# Nanobody edits at a helical surface of RelE

The binder covers a largely helical surface of RelE, the toxin of a bacterial toxin–antitoxin addiction module. Hydrophobic side chains lie there among polar and charged ones, and a strand from the start of the chain borders the helices.

Target sequence: MKVIVRAKAKDDIDDLFAWIAKDNSTVAIKMVVNVHAHINRLETDGLAHMGHAGTVAGTLELVVYPYIIVYKVYERREIVIISVVHGARNR

The binder is a nanobody (VHH), a single antibody domain whose framework supports the loops CDR1, CDR2 and CDR3.

Starting sequence: QVQLQESGGGLVQAGGSLRLSCAASAAILRFYAMGWYRQAPGKERAAAAAALINDTTIAADSVKGRFTISRDNAKNTVYLQMNSLKPEDTAVYYCAAIDASTVDDAYWGQGTQVTVSS

Backbone model:
């Protein structure tokens, strides 16, 4: 599988880093490391569908508490990371 | 034991540039995200920049566009290129190896002093 992180998702990750870093910059770096580690696991064959069905049809959600990675799996063995949102805002 | 050694600190005039180096083992660079933190006098230690294992980089808003972190795996070294330096960048800069899987999870170097004069 090939993972593509679109611009919105990159911006979301930058935003969560900046938000957490106001209080604790070590936690901020660890959260970003953890988010990227989960995204990278999606490249492993057989793990692309480990997320739950998302609230938007055709999307999957992978929880990295308290954040949610929203993504979609395409037939050409591509995964697009659509957004990274805080779970309190995910309905 | 994890060993990290910083170098490259010093006195530089505002607007100048400086490159910090962090020597680490190949094993550390393979398995850890690498970060640069800084601690200004009377303040808590704060993250400046990080380089993830997949070459993704992050910078704090206060240094974004001015500081660039990079890895040289052949030399087992992480760099922090600091441009357009300001007096508020004066701090002790620490290299850290970051393991998101543990609670108490950063390994630190000894630190290198950067002083930016007006």
């Amino acid at each position: 599988m090939k993972v593509i992180v679109r611009a919105k998702a990159k911006d979301d990750i930058d935003d969560l880093f900046a938000w957490i870093a106001k209080d604790n910059s070590t936690v901020a770096i660890k959260m970003v490391v953890n988010v990227h580690a989960h995204i990278n696991r999606l490249e492993t064959d057989g793990l692309a569908h480990m997320g739950h069905a998302g609230t938007v049809a055709g999307t999957l959600e992978l929880v990295v508490y308290p954040y949610i990675i929203v993504y979609k799996v395409y037939e050409r063995r591509e995964i697009v990371i659509i957004s990274v949102v805080h779970g309190a805002r995910n309905r | 034991q994890v060993q990290l050694q910083e170098s490259g600190g010093g006195l530089v005039q505002a607007g100048g540039s400086l490159r910090l180096s962090c020597a680490a083992s190949a094993a550390i660079l393979r398995f850890y995200a690498m970060g640069w933190y800084r601690q200004a006098p009377g303040k808590e230690r704060a993250a400046a920049a990080a380089a993830l294992i997949n070459d993704t980089t992050i910078a704090a808003d206060s240094v974004k566009g001015r500081f660039t972190i990079s890895r040289d795996n052949a030399k087992n070294t992480v760099y922090l290129q600091m441009n357009s330096l300001k007096p508020e960048d004066t701090a002790v800069y620490y290299c850290a190896a970051i393991d998101a899987s543990t609670v108490d999870d950063a390994y630190w170097g000894q630190g290198t002093q950067v002083t930016v004069s007006s």

All structures and changes in binding described here come from computation, and none has been measured. Residues are numbered sequentially along each chain, without an antibody numbering scheme. Each candidate is made from the best design so far, called the incumbent, and compared with it. The first incumbent is the starting design, which cannot be placed on RelE with confidence.

## I98D/A100P

The paired CDR3 edit I98D/A100P ranks lower than the starting design. It exchanges a hydrophobic side chain for an acidic one and adds a proline, which restricts the loop's backbone. Neither design has a reliable placement, so contacts cannot explain the loss, and both edits are dropped.

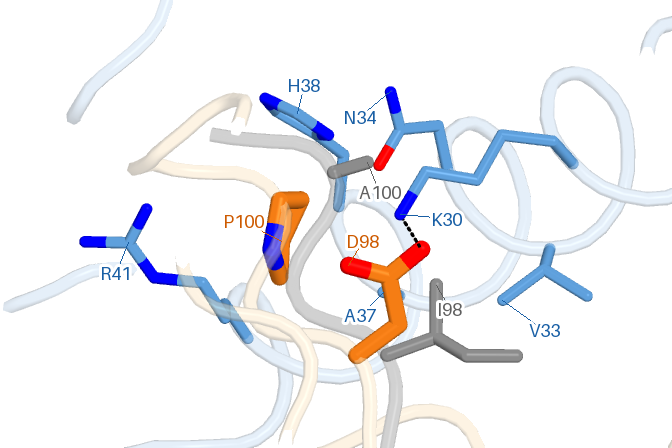
I98D/A100P with the old binder overlaid on the new pose, showing old side chains in gray, new ones in orange, and target residues including Lys30, Val33 and Arg41 in blue. Dashes in these pictures mark polar contacts in a single prediction; the discussion ignores those that don't recur across predictions.

## A33D

A33D, in CDR1, is predicted to be harmful. A charged carboxylate takes the place of alanine's small nonpolar group and could be costly to bury, although the pose is too uncertain to show whether that happens. The binder keeps Ala33.

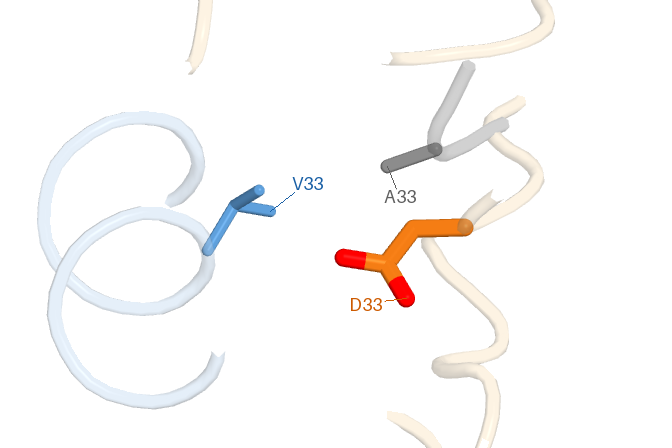
The binder's A33D edit beside target Val33.

## A59P

Computed binding goes down with A59P in CDR2. Proline lacks a backbone amide hydrogen and allows few conformations, so it may distort this stretch of the binder. No dependable contacts are available to test that inference.

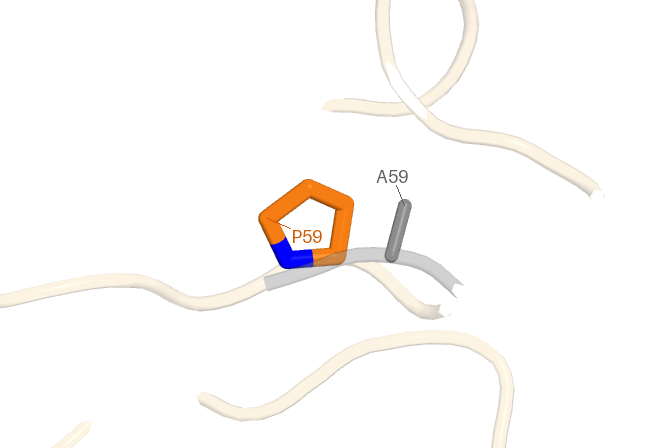
The A59P site, with no target residue near enough to draw.

## I98D

Made alone, the CDR3 edit I98D ranks below the incumbent. Aspartate here is thus unfavorable even without the proline that accompanied it earlier. The added charge or the lost hydrophobic bulk could be responsible, and the unresolved pose leaves both possibilities open.

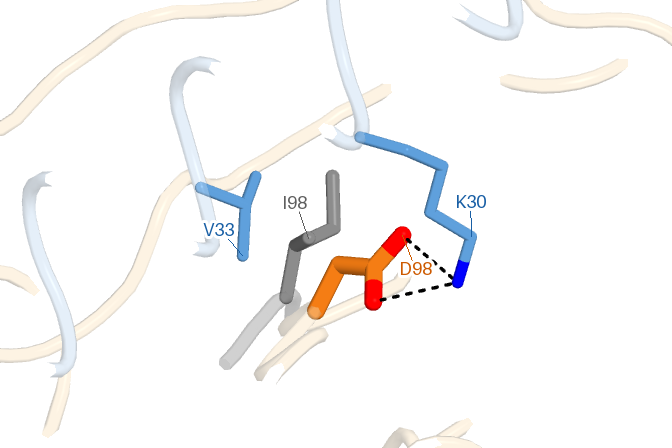
I98D near target Lys30 and Val33, with the old binder superimposed on the new pose.

## A50I

The candidate carrying A50I in CDR2 is expected to be a weaker binder. Branched isoleucine needs more room than alanine and may crowd its neighbours, but there is no trustworthy interface in which to locate a clash.

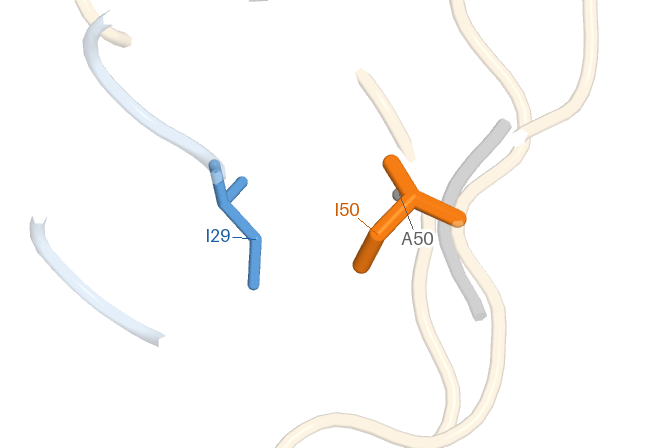
A50I shown with target Ile29.

## T102E

T102E leaves computed binding about where it was. This CDR3 position appears to tolerate a longer, negatively charged side chain, though the binder's placement stays uncertain. With no gain, the edit is not carried forward.

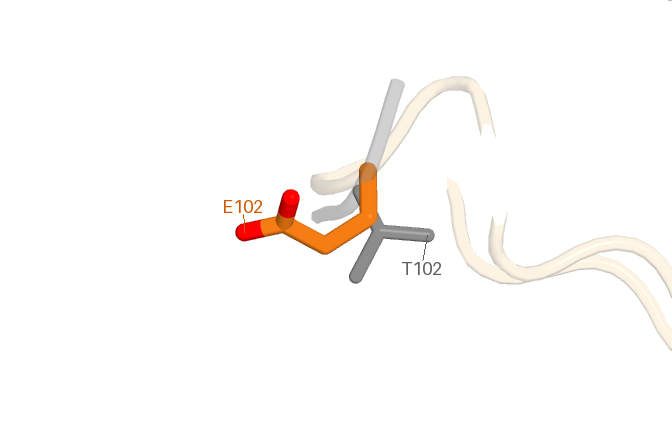
The T102E site, where no target residue lies close enough to be shown.

## A59I

A59I is predicted to be harmless, but no improvement, and the incumbent stands. Since this CDR2 position accepts bulky isoleucine, the earlier loss with proline more plausibly reflects backbone geometry than size. Neither variant yields contacts firm enough to confirm this.

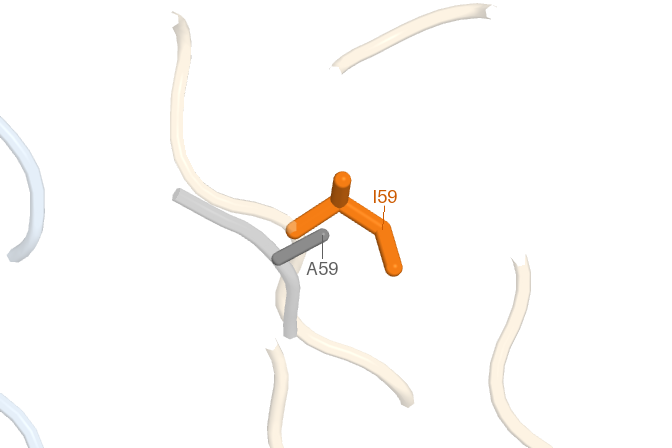
A59I in close-up, without any target residue in drawing range.

## L52E

With L52E in CDR2, the design ranks lower. Glutamate puts a charge where leucine offers only hydrocarbon, so the result may signal a preference for a nonpolar side chain. How either residue meets RelE is unresolved.

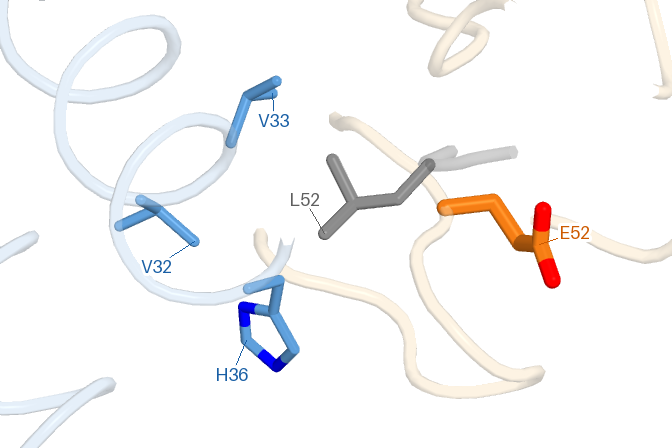
L52E alongside target Val32, Val33 and His36.

## A33E

Computed binding falls with the CDR1 edit A33E. Glutamate reaches farther than aspartate, yet both are unfavorable at binder position 33. They share a negative charge and greater bulk than alanine, and without a settled pose either feature could be the cause.

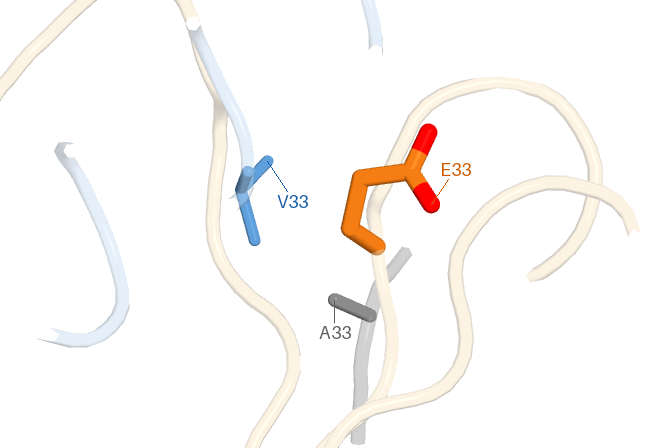
The binder's A33E edit next to target Val33.

## L52Y/D105R

L52Y/D105R is predicted to be harmful. It places a hydroxyl-bearing aromatic ring in CDR2 and reverses a charge in CDR3. The modelled complex remains uncertain, and because the edits arrive together, the loss cannot be assigned to either.

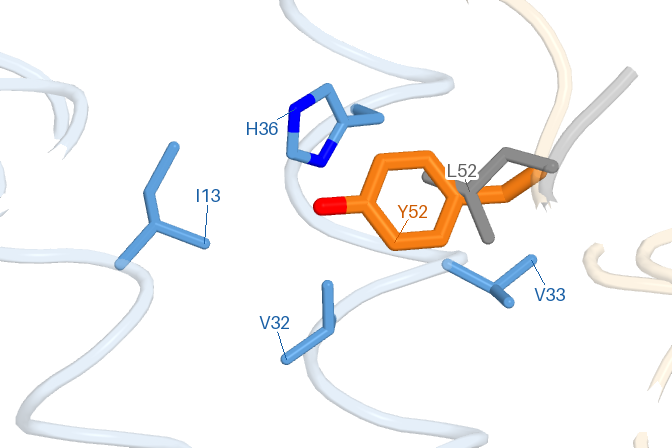
L52Y among target Ile13, Val32, Val33 and His36.

## A33M/V103L

A weaker binder is expected from A33M/V103L. Both edits enlarge nonpolar side chains, in CDR1 and CDR3 respectively, but the extra hydrophobic surface brings no convincing placement. Contacts offer no explanation, and the starting design remains the incumbent.

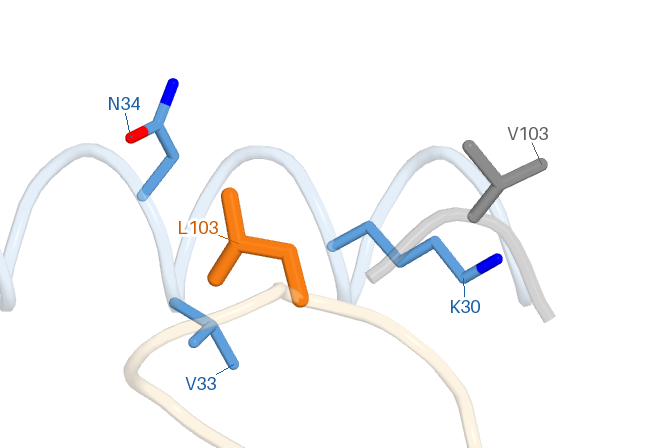
V103L near target Lys30, Val33 and Asn34, with the old binder overlaid on the new pose.

## I58V/V103L

I58V/V103L ranks about level with the incumbent and is not kept. A CDR2 side chain loses a carbon and a CDR3 side chain gains one, with the pose still undetermined. Both edits may be neutral in this setting, or their effects may cancel.

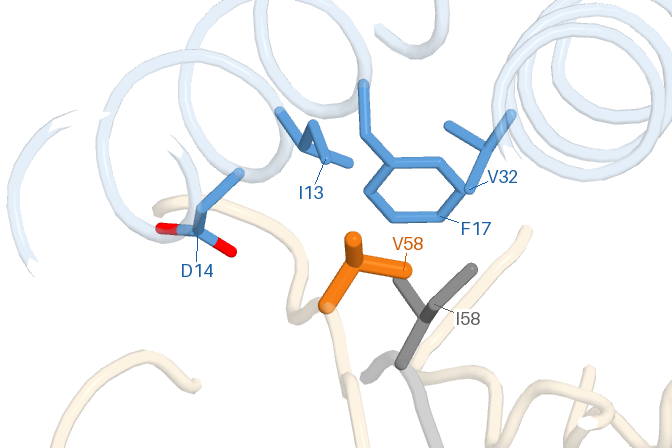
I58V with target Ile13, Asp14, Phe17 and Val32.

## A100D

A100D lowers computed binding. Like position 98, this CDR3 site responds poorly to aspartate, whereas position 102 accepts glutamate. The cost of an acid therefore seems to depend on its location or shape, though no reliable contacts show why.

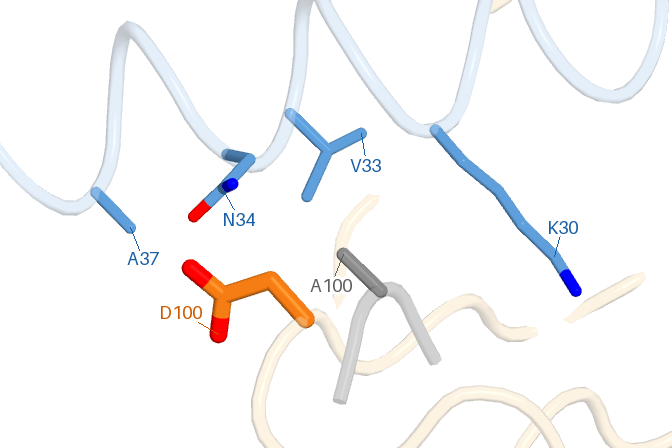
A100D near target Lys30, Val33, Asn34 and Ala37.

## Y32E/N54Y

Y32E/N54Y ranks far higher than the starting design and becomes the incumbent. For the first time, the binder is placed confidently enough for its contacts to be read. Its Glu32, in CDR1, rests against target Val33, while Tyr54, in CDR2, lies against target His36 and Ala37.

Tyrosine offers a much broader surface than asparagine, which plausibly helps it settle over a histidine ring and a small alanine on the helix. Glutamate can meet a valine through the nonpolar stem of its side chain. Neither edit is tested alone, so the gain belongs to the pair, and both are carried forward.

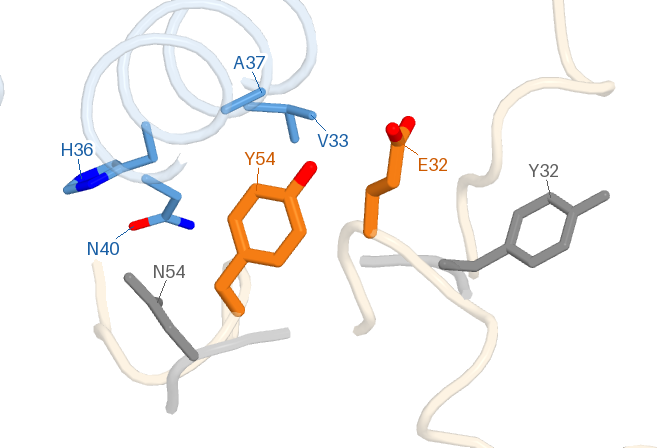
Y32E/N54Y with target Val33, His36, Ala37 and Asn40.

## L52F

Computed binding rises sharply with L52F, and this CDR2 edit joins the incumbent. Leu52 has no consistent contact with RelE, whereas Phe52 sits against target Val32, Val33 and His36. These residues cluster on one face of a helix, and a broad, flat ring probably spans them better than leucine can.

The pose also shifts. The binder's framework residue Ala47 now meets target Phe17 and Ile29 and forms a backbone hydrogen bond with Ser25. In exchange, binder Glu32 leaves target Val33, binder Tyr37 loses its hydrogen bond to target Thr26, and binder Ala48 loses its backbone hydrogen bond to target Ser25. Some of the gain may therefore come from reseating the whole domain.

A preference for a nonpolar ring would also fit the losses with L52E and L52Y/D105R. Those candidates derive from the starting design, however, and the tyrosine comes with a second edit, so its hydroxyl cannot be singled out.

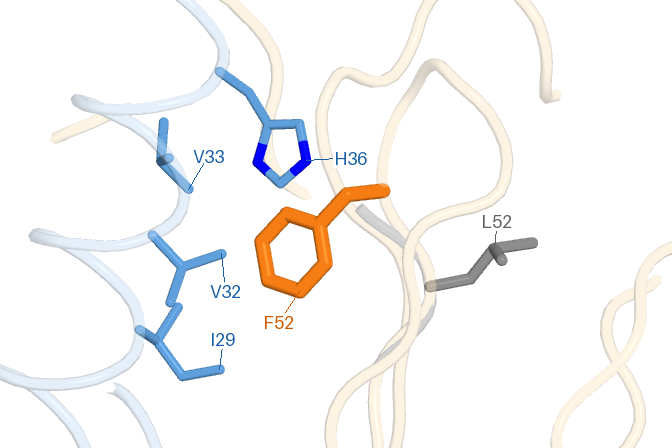
L52F with target Ile29, Val32, Val33 and His36, the old binder superimposed on the new pose.

## A33M

On this incumbent, A33M is predicted to be harmless but brings no clear benefit. The binder's Ala33, in CDR1, only grazes target Val33, and the longer methionine merely brushes Ile29 and Val33. Elsewhere, binder Ile98 gains contact with target Val33.

Position 33 seems to lie at the margin of the interface, where a flexible side chain can extend without finding a snug fit. Added contacts do not necessarily improve a design, and alanine is retained.

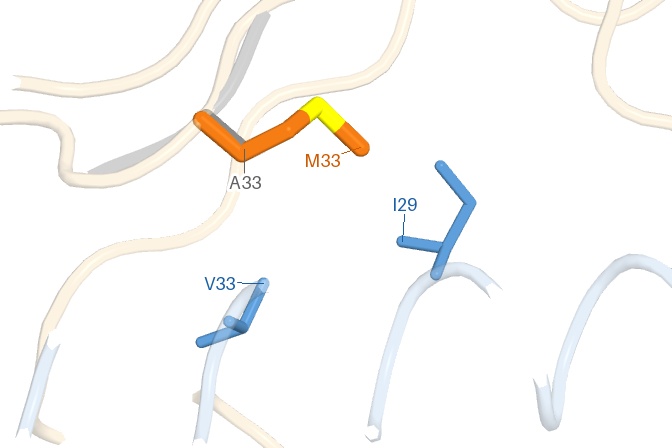
The binder's A33M edit beside target Ile29 and Val33.

## I58V

I58V alone is predicted to be helpful and is adopted. In CDR2, Ile58 lies against target Ile13, Asp14, Phe17 and Ile29. Val58 keeps the contacts with Ile13, Asp14 and Phe17 but no longer reaches Ile29.

The lost contact does not itself explain the gain. One possibility is that valine, still branched and hydrophobic but shorter, fits against the helix with less crowding. The same edit makes little difference when paired with V103L in the starting design, so its benefit may require the established pose, or may be masked there by its partner.

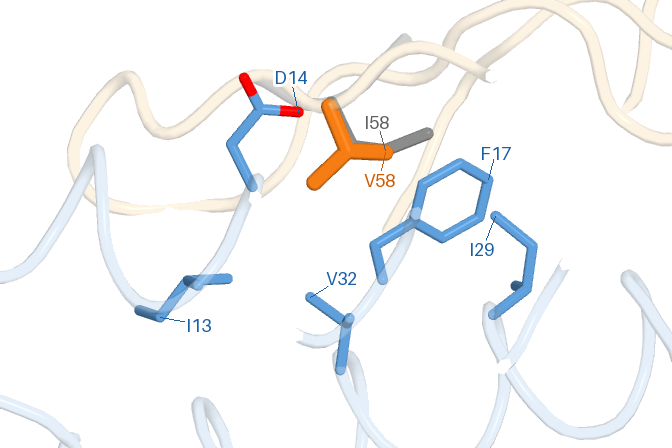
I58V among target Ile13, Asp14, Phe17, Ile29 and Val32.

## Y32E/L52F/N54Y/I58V

The best design overall combines Y32E/L52F/N54Y/I58V. It ranks far above the starting design, and its interface is predicted with confidence.

Final sequence: QVQLQESGGGLVQAGGSLRLSCAASAAILRFEAMGWYRQAPGKERAAAAAAFIYDTTVAADSVKGRFTISRDNAKNTVYLQMNSLKPEDTAVYYCAAIDASTVDDAYWGQGTQVTVSS

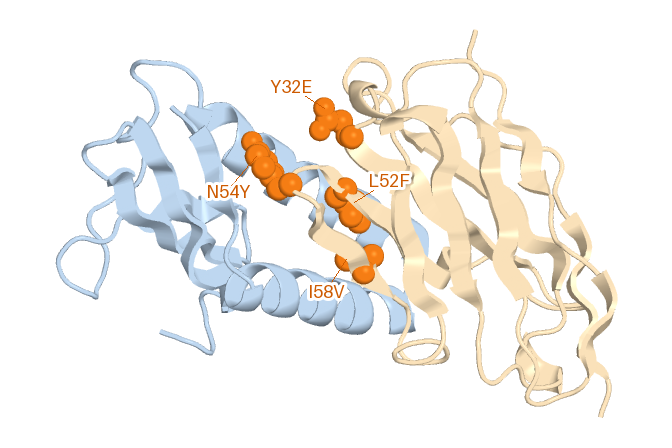
The whole final complex, with RelE in pale blue, the binder in pale orange and the side chains changed by Y32E/L52F/N54Y/I58V as orange spheres.

## What the predictions favor against RelE

The predictions favor an interface carried by CDR2 and supported by the framework. At binder position 52 they favor a nonpolar aromatic ring, with phenylalanine covering target Val32, Val33 and His36. The neighbouring hydrophobic Ile53 extends this patch across target His36 and Asn40.

Position 54 appears suited to a large side chain that can both pack and form hydrogen bonds. In the final pose, Tyr54 has different partners from those it first meets, lying against target Val3, Val5, Ile39, Asn40 and Glu43. It forms hydrogen bonds with Asn40 and Glu43, and a backbone hydrogen bond with target Lys10. Its contribution is never separated from that of binder Glu32, although the glutamate is not among the final contacts.

At position 58, compact valine is preferred to isoleucine against target Ile13, Asp14 and Phe17. Unchanged residues supply further polar anchors. Binder Thr56 touches target Ile13 and hydrogen-bonds to His36, while target Asp14 takes a backbone hydrogen bond from binder Ala59 and a salt bridge from framework Lys64. Framework Ala47 sits against target Phe17 and Ile29, with a backbone hydrogen bond to Ser25. These modelled contacts argue for keeping a hydroxyl at 56, a free backbone amide at 59 and a positive charge at 64.

The predictions disfavor proline at binder position 59, isoleucine at 50, either acidic residue at 33, glutamate at 52, and aspartate at 98 or 100. These cautions all come from designs without a settled pose, so their structural causes remain uncertain. Once the binder is seated, the computed gains come from adjusting the shape of hydrophobic CDR2 side chains, with a larger one at 52 and a smaller one at 58.